The target was 50S ribosomal protein L18 from seed plants (Spermatophyta).

Target sequence: MESAYLADMVIPPPARMPAITKFVKPYILKMHFTNNFVSAQVIHTPSATVACAASSQEKVLRPSMESTRDVAAAAKIGKLLGERLLFNGIPAVSVSMSRDQKYHGKVKAVIDSLRAAGVKLL

Starting minibinder sequence: GLERILRILRRMRRELPASEEQLLTDVTVAIQMLENYMEEERREGRRHPRRVRRKMENALDTIREVARTVARKTRGRLRRRAREILRLLRQ

Modelled complex:
Amino acid sequence: MESAYLADMVIPPPARMPAITKFVKPYILKMHFTNNFVSAQVIHTPSATVACAASSQEKVLRPSMESTRDVAAAAKIGKLLGERLLFNGIPAVSVSMSRDQKYHGKVKAVIDSLRAAGVKLL
Amino acid sequence: GLERILRILRRMRRELPASEEQLLTDVTVAIQMLENYMEEERREGRRHPRRVRRKMENALDTIREVARTVARKTRGRLRRRAREILRLLRQ
Repeated sequence: MESAYLADMVIPPPARMPAITKFVKPYILKMHFTNNFVSAQVIHTPSATVACAASSQEKVLRPSMESTRDVAAAAKIGKLLGERLLFNGIPAVSVSMSRDQKYHGKVKAVIDSLRAAGVKLL
Repeated sequence: GLERILRILRRMRRELPASEEQLLTDVTVAIQMLENYMEEERREGRRHPRRVRRKMENALDTIREVARTVARKTRGRLRRRAREILRLLRQ
């Protein structure tokens, strides 16, 4: 006997998503840099899932990337991530920097290219 | 304090013309770093004091550089606001 009784028929509470609240912080940009590659992810914080990502290690990018780790690679990854975000209906992100990241160099290149692609920063 | 710096940064963001896309981005990142530090200090400052202090230092470094850039590239009220931020950071 299924113990779900009528829970399956309970109307879930409506999602209250005021545009301002959802726009503010549900999507967090995180960036990772190694000696070999550049990676950027957008995390959907409420579900703790990766909503969108781009990395210079992606095989489809190999023919088009002259470098995988420098500032130019970071800019390309930021642009690509921005395009993917907009394609997936994510118009805005907030930036999260680790304790070792400052807004210059590769970090700046990712953020600036993401914005130039049309993604808003909250 | 830091709340005054945050209020000045937010005012600068409102006053920058939309054509100053790079300065708007710079100020927005500075605001986000300061907001993130202030929220993390409130939640985690006792548990992770070194991590929170390092985030503070990075936010203040970014704010200082952004204020220097705005002061250099603007005039009038925006320049005065940027210089006020720099003065507050020396305290």

All structures and binding outcomes described here were computed rather than measured.

## Design 1: D26S

The D26S substitution was predicted to compromise affinity severely. In the starting binder, Asp26 on helix 2 lay against target Tyr103 and hydrogen-bonded to it, despite the like charge of target Asp112 nearby. With serine, the binder could not be placed reliably, perhaps because a shorter, neutral side chain was a poor partner for the tyrosine. The starting design remained the baseline.

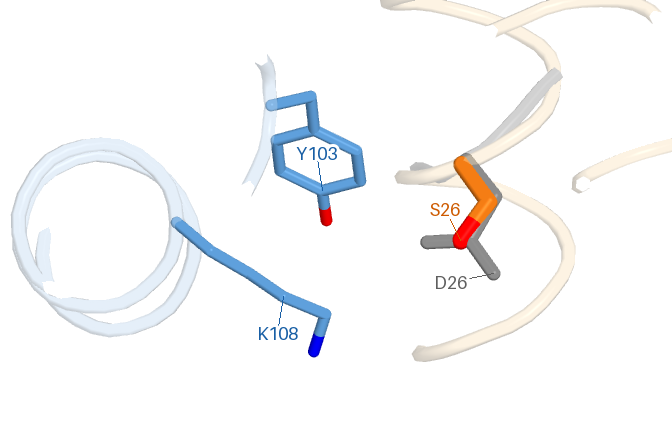
D26S with target Tyr103 and Lys108, showing the old side chain in gray, the new one in orange and target residues in blue. In every panel, a dashed line is a polar contact in that particular model; the text counts only contacts that most of the models share.

## Design 2: Q32L

Versus the baseline, Q32L was expected to bind far worse, and it was dropped. Binder Gln32 on helix 2 had hydrogen-bonded to the backbone of target Val95 and Leu122. A leucine side chain cannot make such bonds, which may explain why no convincing complex emerged.

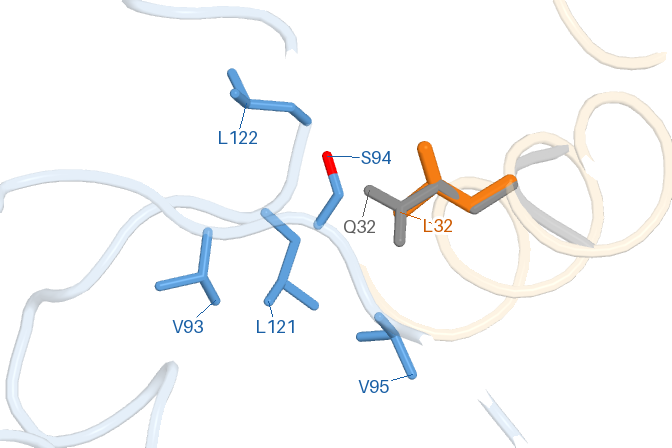
Q32L overlaid on the earlier design's pose, with target Val93, Ser94, Val95, Leu121 and Leu122.

## Design 3: N36F

The computed effect of N36F was a large drop in target engagement, so the baseline stood. Binder Asn36 on helix 2 had formed a hydrogen bond with the backbone of target Val95. Phenylalanine left the binding mode uncertain, and its bulky, nonpolar ring may have been ill suited to a site beside polar backbone groups.

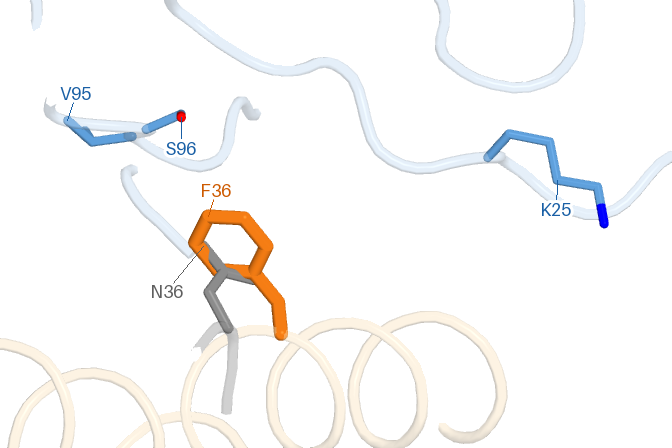
N36F with target Lys25, Val95 and Ser96.

## Design 4: N36V

The N36V substitution sharply weakened predicted affinity and was discarded. Valine removed the binder amide that had bonded to target Val95, and again no dependable pose was found. Since valine is small, bulk alone seemed an unlikely explanation, and the two substitutions together suggested a need for polarity here.

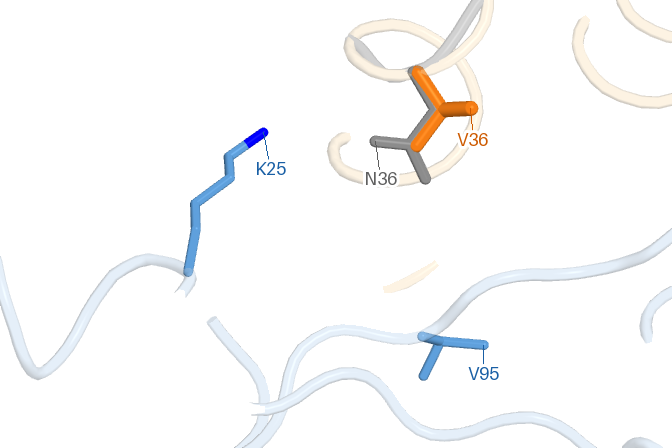
N36V overlaid on the earlier design's pose, with target Lys25 and Val95.

## Design 5: N58E

Against the baseline, N58E was modelled as binding far worse and was not kept. On helix 3, binder Asn58 had hydrogen-bonded to the backbone of target Arg99 and rested against target Lys102. The variant had no well-defined placement. Glutamate is longer and cannot donate a hydrogen bond, so it may have fitted this target loop poorly despite the positive charges there.

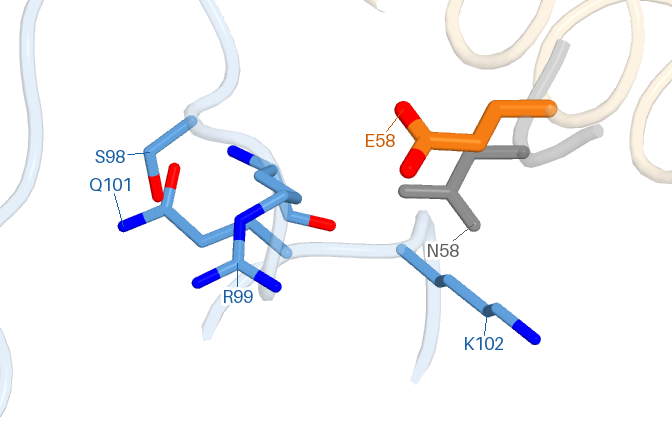
N58E with target Ser98, Arg99, Gln101 and Lys102.

## Design 6: N36D

Predicted target engagement improved with N36D, which became the new baseline. Binder Asp36 gave up the hydrogen bond to target Val95 and only grazed target Met97, while binder Lys55 gained a hydrogen bond to that methionine's backbone. The original bond was evidently dispensable. Aspartate kept the side chain short and polar, and its charge may have suited the neighbourhood of target Lys25, though no salt bridge appeared between them.

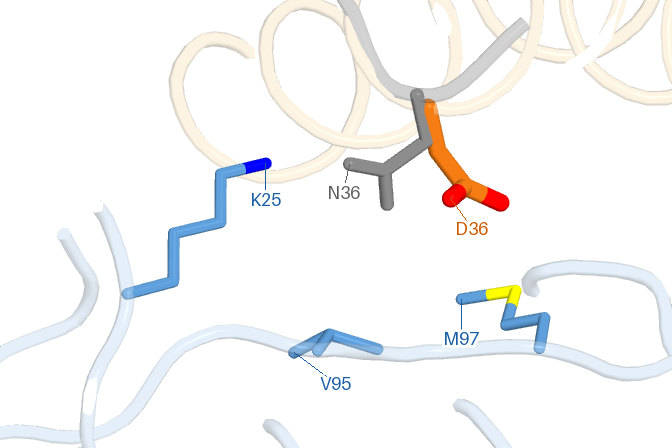
N36D with target Lys25, Val95 and Met97.

## Design 7: R51E

The R51E substitution was predicted to leave affinity about the same, and it was not carried forward. Binder Arg51 on helix 3 had lain against target Arg99. Glutamate kept that contact and added a salt bridge, and binder Glu40 paired with the same arginine. These gains may have been cancelled elsewhere: binder Glu21 and Thr25 lost their bonds to target Arg115, and binder Lys55 lost its bond to target Met97.

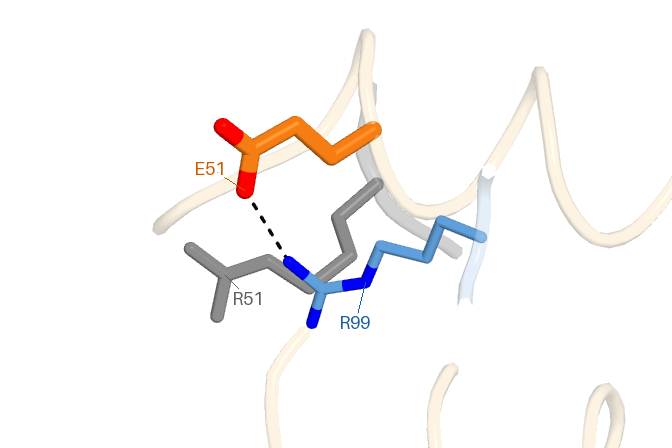
R51E with target Arg99.

## Design 8: K55R

K55R was expected to bind about as well as the baseline, which stayed in place. Like the lysine on helix 3, binder Arg55 hydrogen-bonded to the backbone of target Met97 and leaned on target Arg99. Its positive charge sat close to that arginine's, and binder Asn58 lost a backbone bond to target Gln101, but neither change carried an evident net cost.

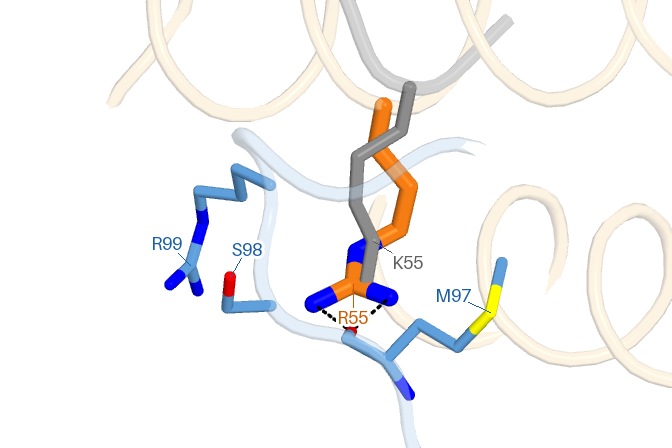
K55R with target Met97, Ser98 and Arg99.

## Design 9: Q32N

Computed target engagement rose greatly with Q32N, and the baseline became Q32N+N36D. Binder Asn32 kept the backbone hydrogen bonds to target Val95 and Leu122, while its packing shifted from target Ser94 and Leu122 to Ser94 and Val95. Binder Thr28 also gained contact with target Leu122, and binder Glu35 packed against target Lys25. Making the same bonds with a shorter amide plausibly let helix 2 settle closer to the target strand.

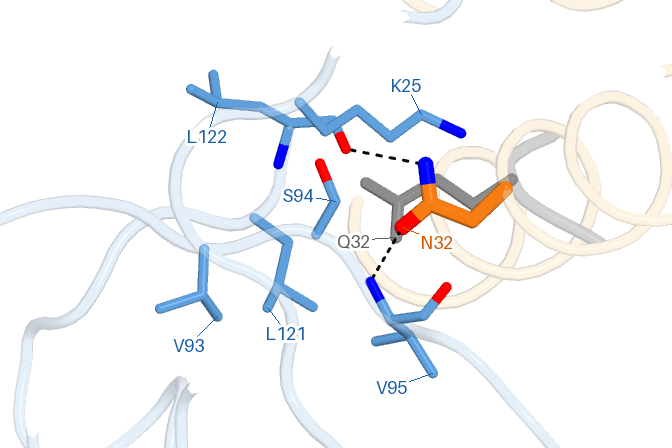
Q32N with target Lys25, Val93, Ser94, Val95, Leu121 and Leu122.

## Design 10: E35V

The E35V substitution badly compromised modelled affinity and was rejected. Binder Glu35 on helix 2 had packed against target Phe23 and Lys25, forming a salt bridge with the lysine. Valine made no lasting contact, and binder Asn32 lost its packing against target Ser94 and Val95. Glutamate's reach and charge probably helped to seat this part of the helix.

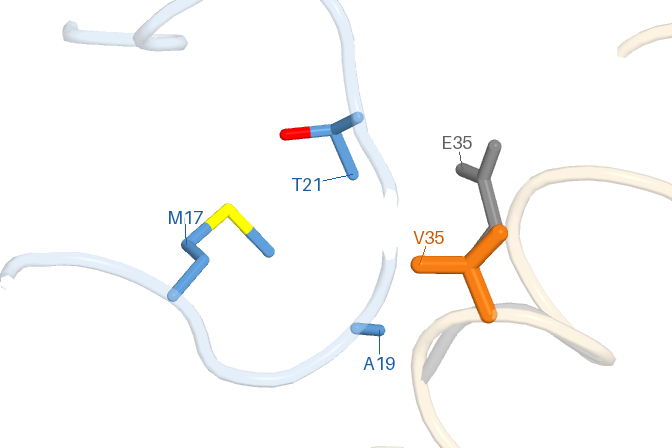
E35V with target Met17, Ala19 and Thr21, the earlier binder overlaid on the new pose.

## Design 11: D36K

Versus the baseline, D36K was predicted to bind far worse and was set aside. Binder Asp36 had lightly brushed target Lys25, Ser96 and Met97, whereas lysine brushed only Ser96. Binder Asn32 lost its packing against the target strand, as did binder Glu35 against target Lys25. A long, positive side chain may have been repelled by that lysine, unsettling the neighbouring contacts.

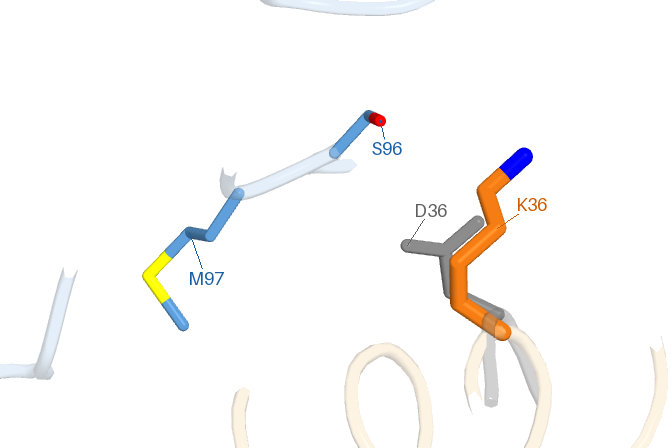
D36K with target Ser96 and Met97.

## Design 12: D26L

The modelled effect of D26L was a steep fall in target engagement, leaving the baseline unchanged. Binder Leu26 still touched target Tyr103 but could not hydrogen-bond to it. Binder Thr25 and Asn58 gained packing, while binder Gln22, Thr28 and Val29 lost contacts with target Asp112, Leu122 and Tyr103, respectively. Nonpolar contact apparently could not replace the carboxylate.

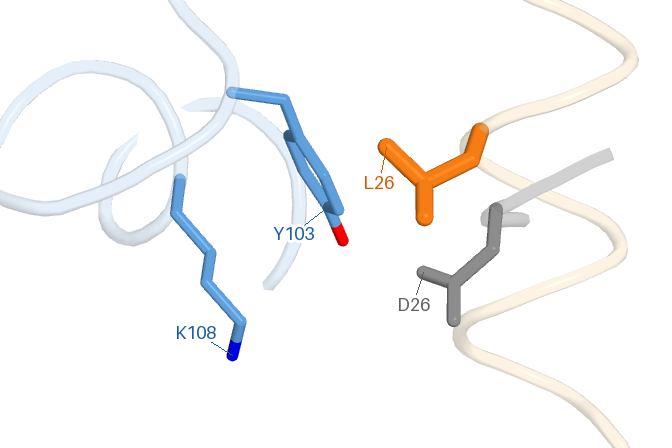
D26L with target Tyr103 and Lys108.

## Design 13: T28R

The T28R substitution was computed to reduce affinity greatly and was dropped. Binder Thr28 on helix 2 had nestled against target Leu121 and Leu122. Arginine kept only the first contact, adding a hydrogen bond to that residue's backbone. Binder Gln22 also gained a bond to target Tyr103, and binder Asp61 a salt bridge to target Lys102. The contacts did not readily explain so large a loss, though a compact residue may fit the target's C-terminus better.

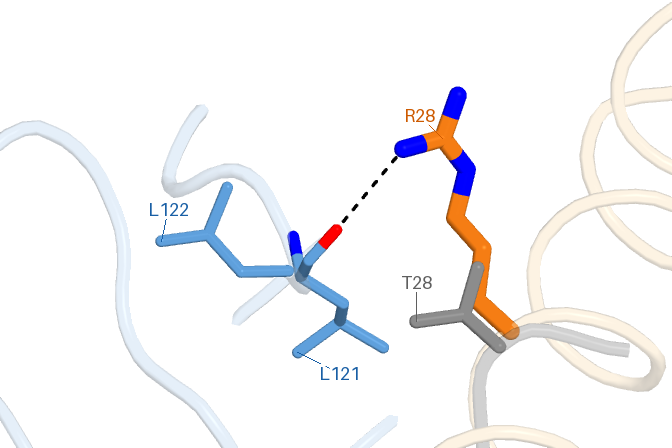
T28R with target Leu121 and Leu122.

## Design 14: R43Y

Compared with the baseline, R43Y was predicted to bind about equally well, and it was not adopted. Neither residue at this helix 2 position held a consistent contact with the target, which probably explained the tolerance. Elsewhere, binder Glu39 gained packing against target Thr21, and binder Glu35 lost it against target Lys25.

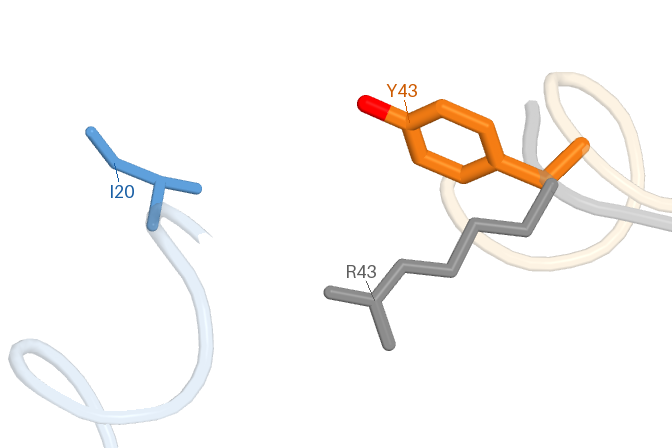
R43Y with target Ile20.

## Design 15: V29A

Predicted target engagement fell far below the baseline with V29A, so valine was retained. Binder Val29 on helix 2 had packed against target Tyr103 and Ile111. With alanine, the complex could not be modelled with confidence. Removing two methyl groups likely left this hydrophobic patch underfilled.

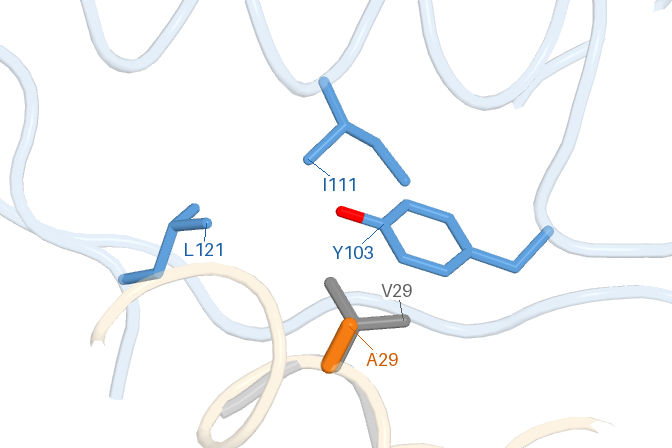
V29A overlaid on the earlier design's pose, with target Tyr103, Ile111 and Leu121.

## Design 16: D26N

The D26N substitution was expected to cost much of the affinity and was discarded. Binder Asn26 kept the hydrogen bond to target Tyr103 but no longer packed against it. Binder Gln22 switched its bond from target Asp112 to Tyr103, and binder Asp61 gained a salt bridge to target Lys102. With serine, leucine and now the similarly shaped asparagine all faring poorly, the negative charge itself seemed to matter, possibly because target Lys108 lay nearby.

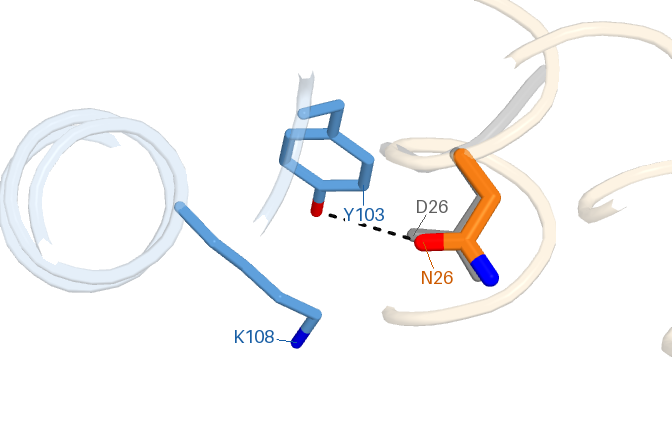
D26N with target Tyr103 and Lys108.

## Design 17: R42K

R42K was modelled as binding about as well as the baseline and was not carried forward. Neither arginine nor lysine engaged the target steadily from this site on helix 2. The exchange preserved the charge and presumably had little to disturb.

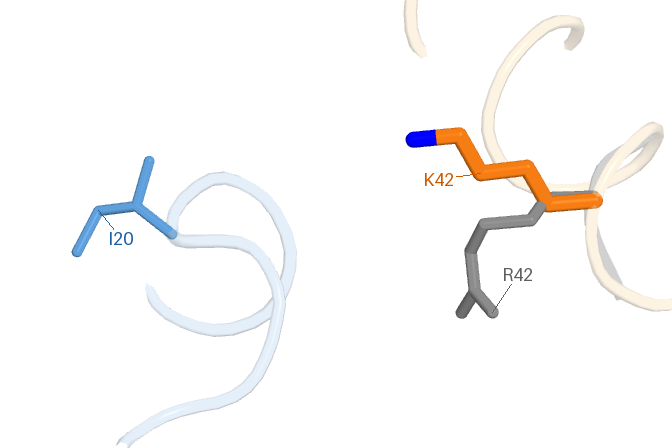
R42K with target Ile20.

## Design 18: Q22F

The computed effect of Q22F was a large loss of target engagement, and the baseline held. Binder Gln22 on helix 2 had hydrogen-bonded to target Asp112, whereas phenylalanine merely rested against it. Binder Asp26 gained a salt bridge to target Lys108, but binder Asn32 and Glu35 lost packing farther along the helix. A nonpolar ring is a poor partner for a carboxylate, and its bulk may have shifted the helix.

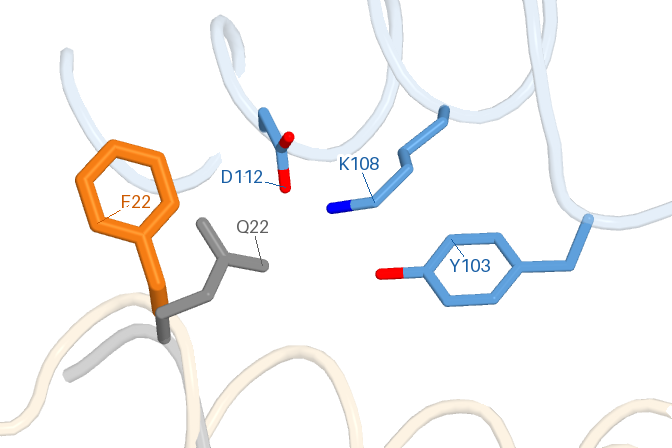
Q22F with target Tyr103, Lys108 and Asp112.

## Final design

The best design overall was design 9, Q32N+N36D. It had a confidently modelled interface and was predicted to bind far better than the starting binder.

Final sequence: GLERILRILRRMRRELPASEEQLLTDVTVAINMLEDYMEEERREGRRHPRRVRRKMENALDTIREVARTVARKTRGRLRRRAREILRLLRQ

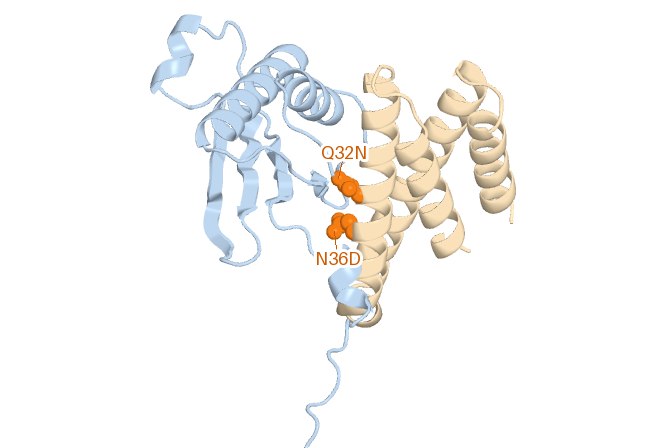
The whole final complex, with the target in pale blue, the binder in pale orange and the Q32N+N36D side chains as orange spheres.

## What the predictions favored

Binder helix 2 carried much of the interface. At one end, the predictions favored a hydrogen-bonding Gln22 facing target Asp112 and a negatively charged Asp26 against target Tyr103. In the middle, they favored a compact Thr28 beside target Leu121 and Leu122, and a hydrophobic Val29 large enough to reach target Tyr103 and Ile111. Farther along, they preferred the short amide of Asn32 for the backbone of target Val95 and Leu122, an acidic Glu35 for target Lys25, and a short, polar residue at binder position 36, where aspartate was the best tried.

Binder helix 3 held the target loop from Met97 to Tyr103. Binder Asn58 was strongly preferred to glutamate, while lysine and arginine served about equally at binder position 55. Binder Arg54 paired with target Asp100 and binder Thr62 touched target Tyr103, but neither was varied. The substitutions tried at binder positions 42, 43 and 51 made little difference.

The predictions argued against nonpolar replacements at binder positions 22, 26, 32, 35 and 36, and against removing the charge at 26, shrinking 29, or placing a long, positive side chain at 28 or 36. Extra hydrogen bonds or salt bridges did not reliably help. Both gains in predicted binding came from small changes to polar side chains, accompanied by new contacts elsewhere in the binder.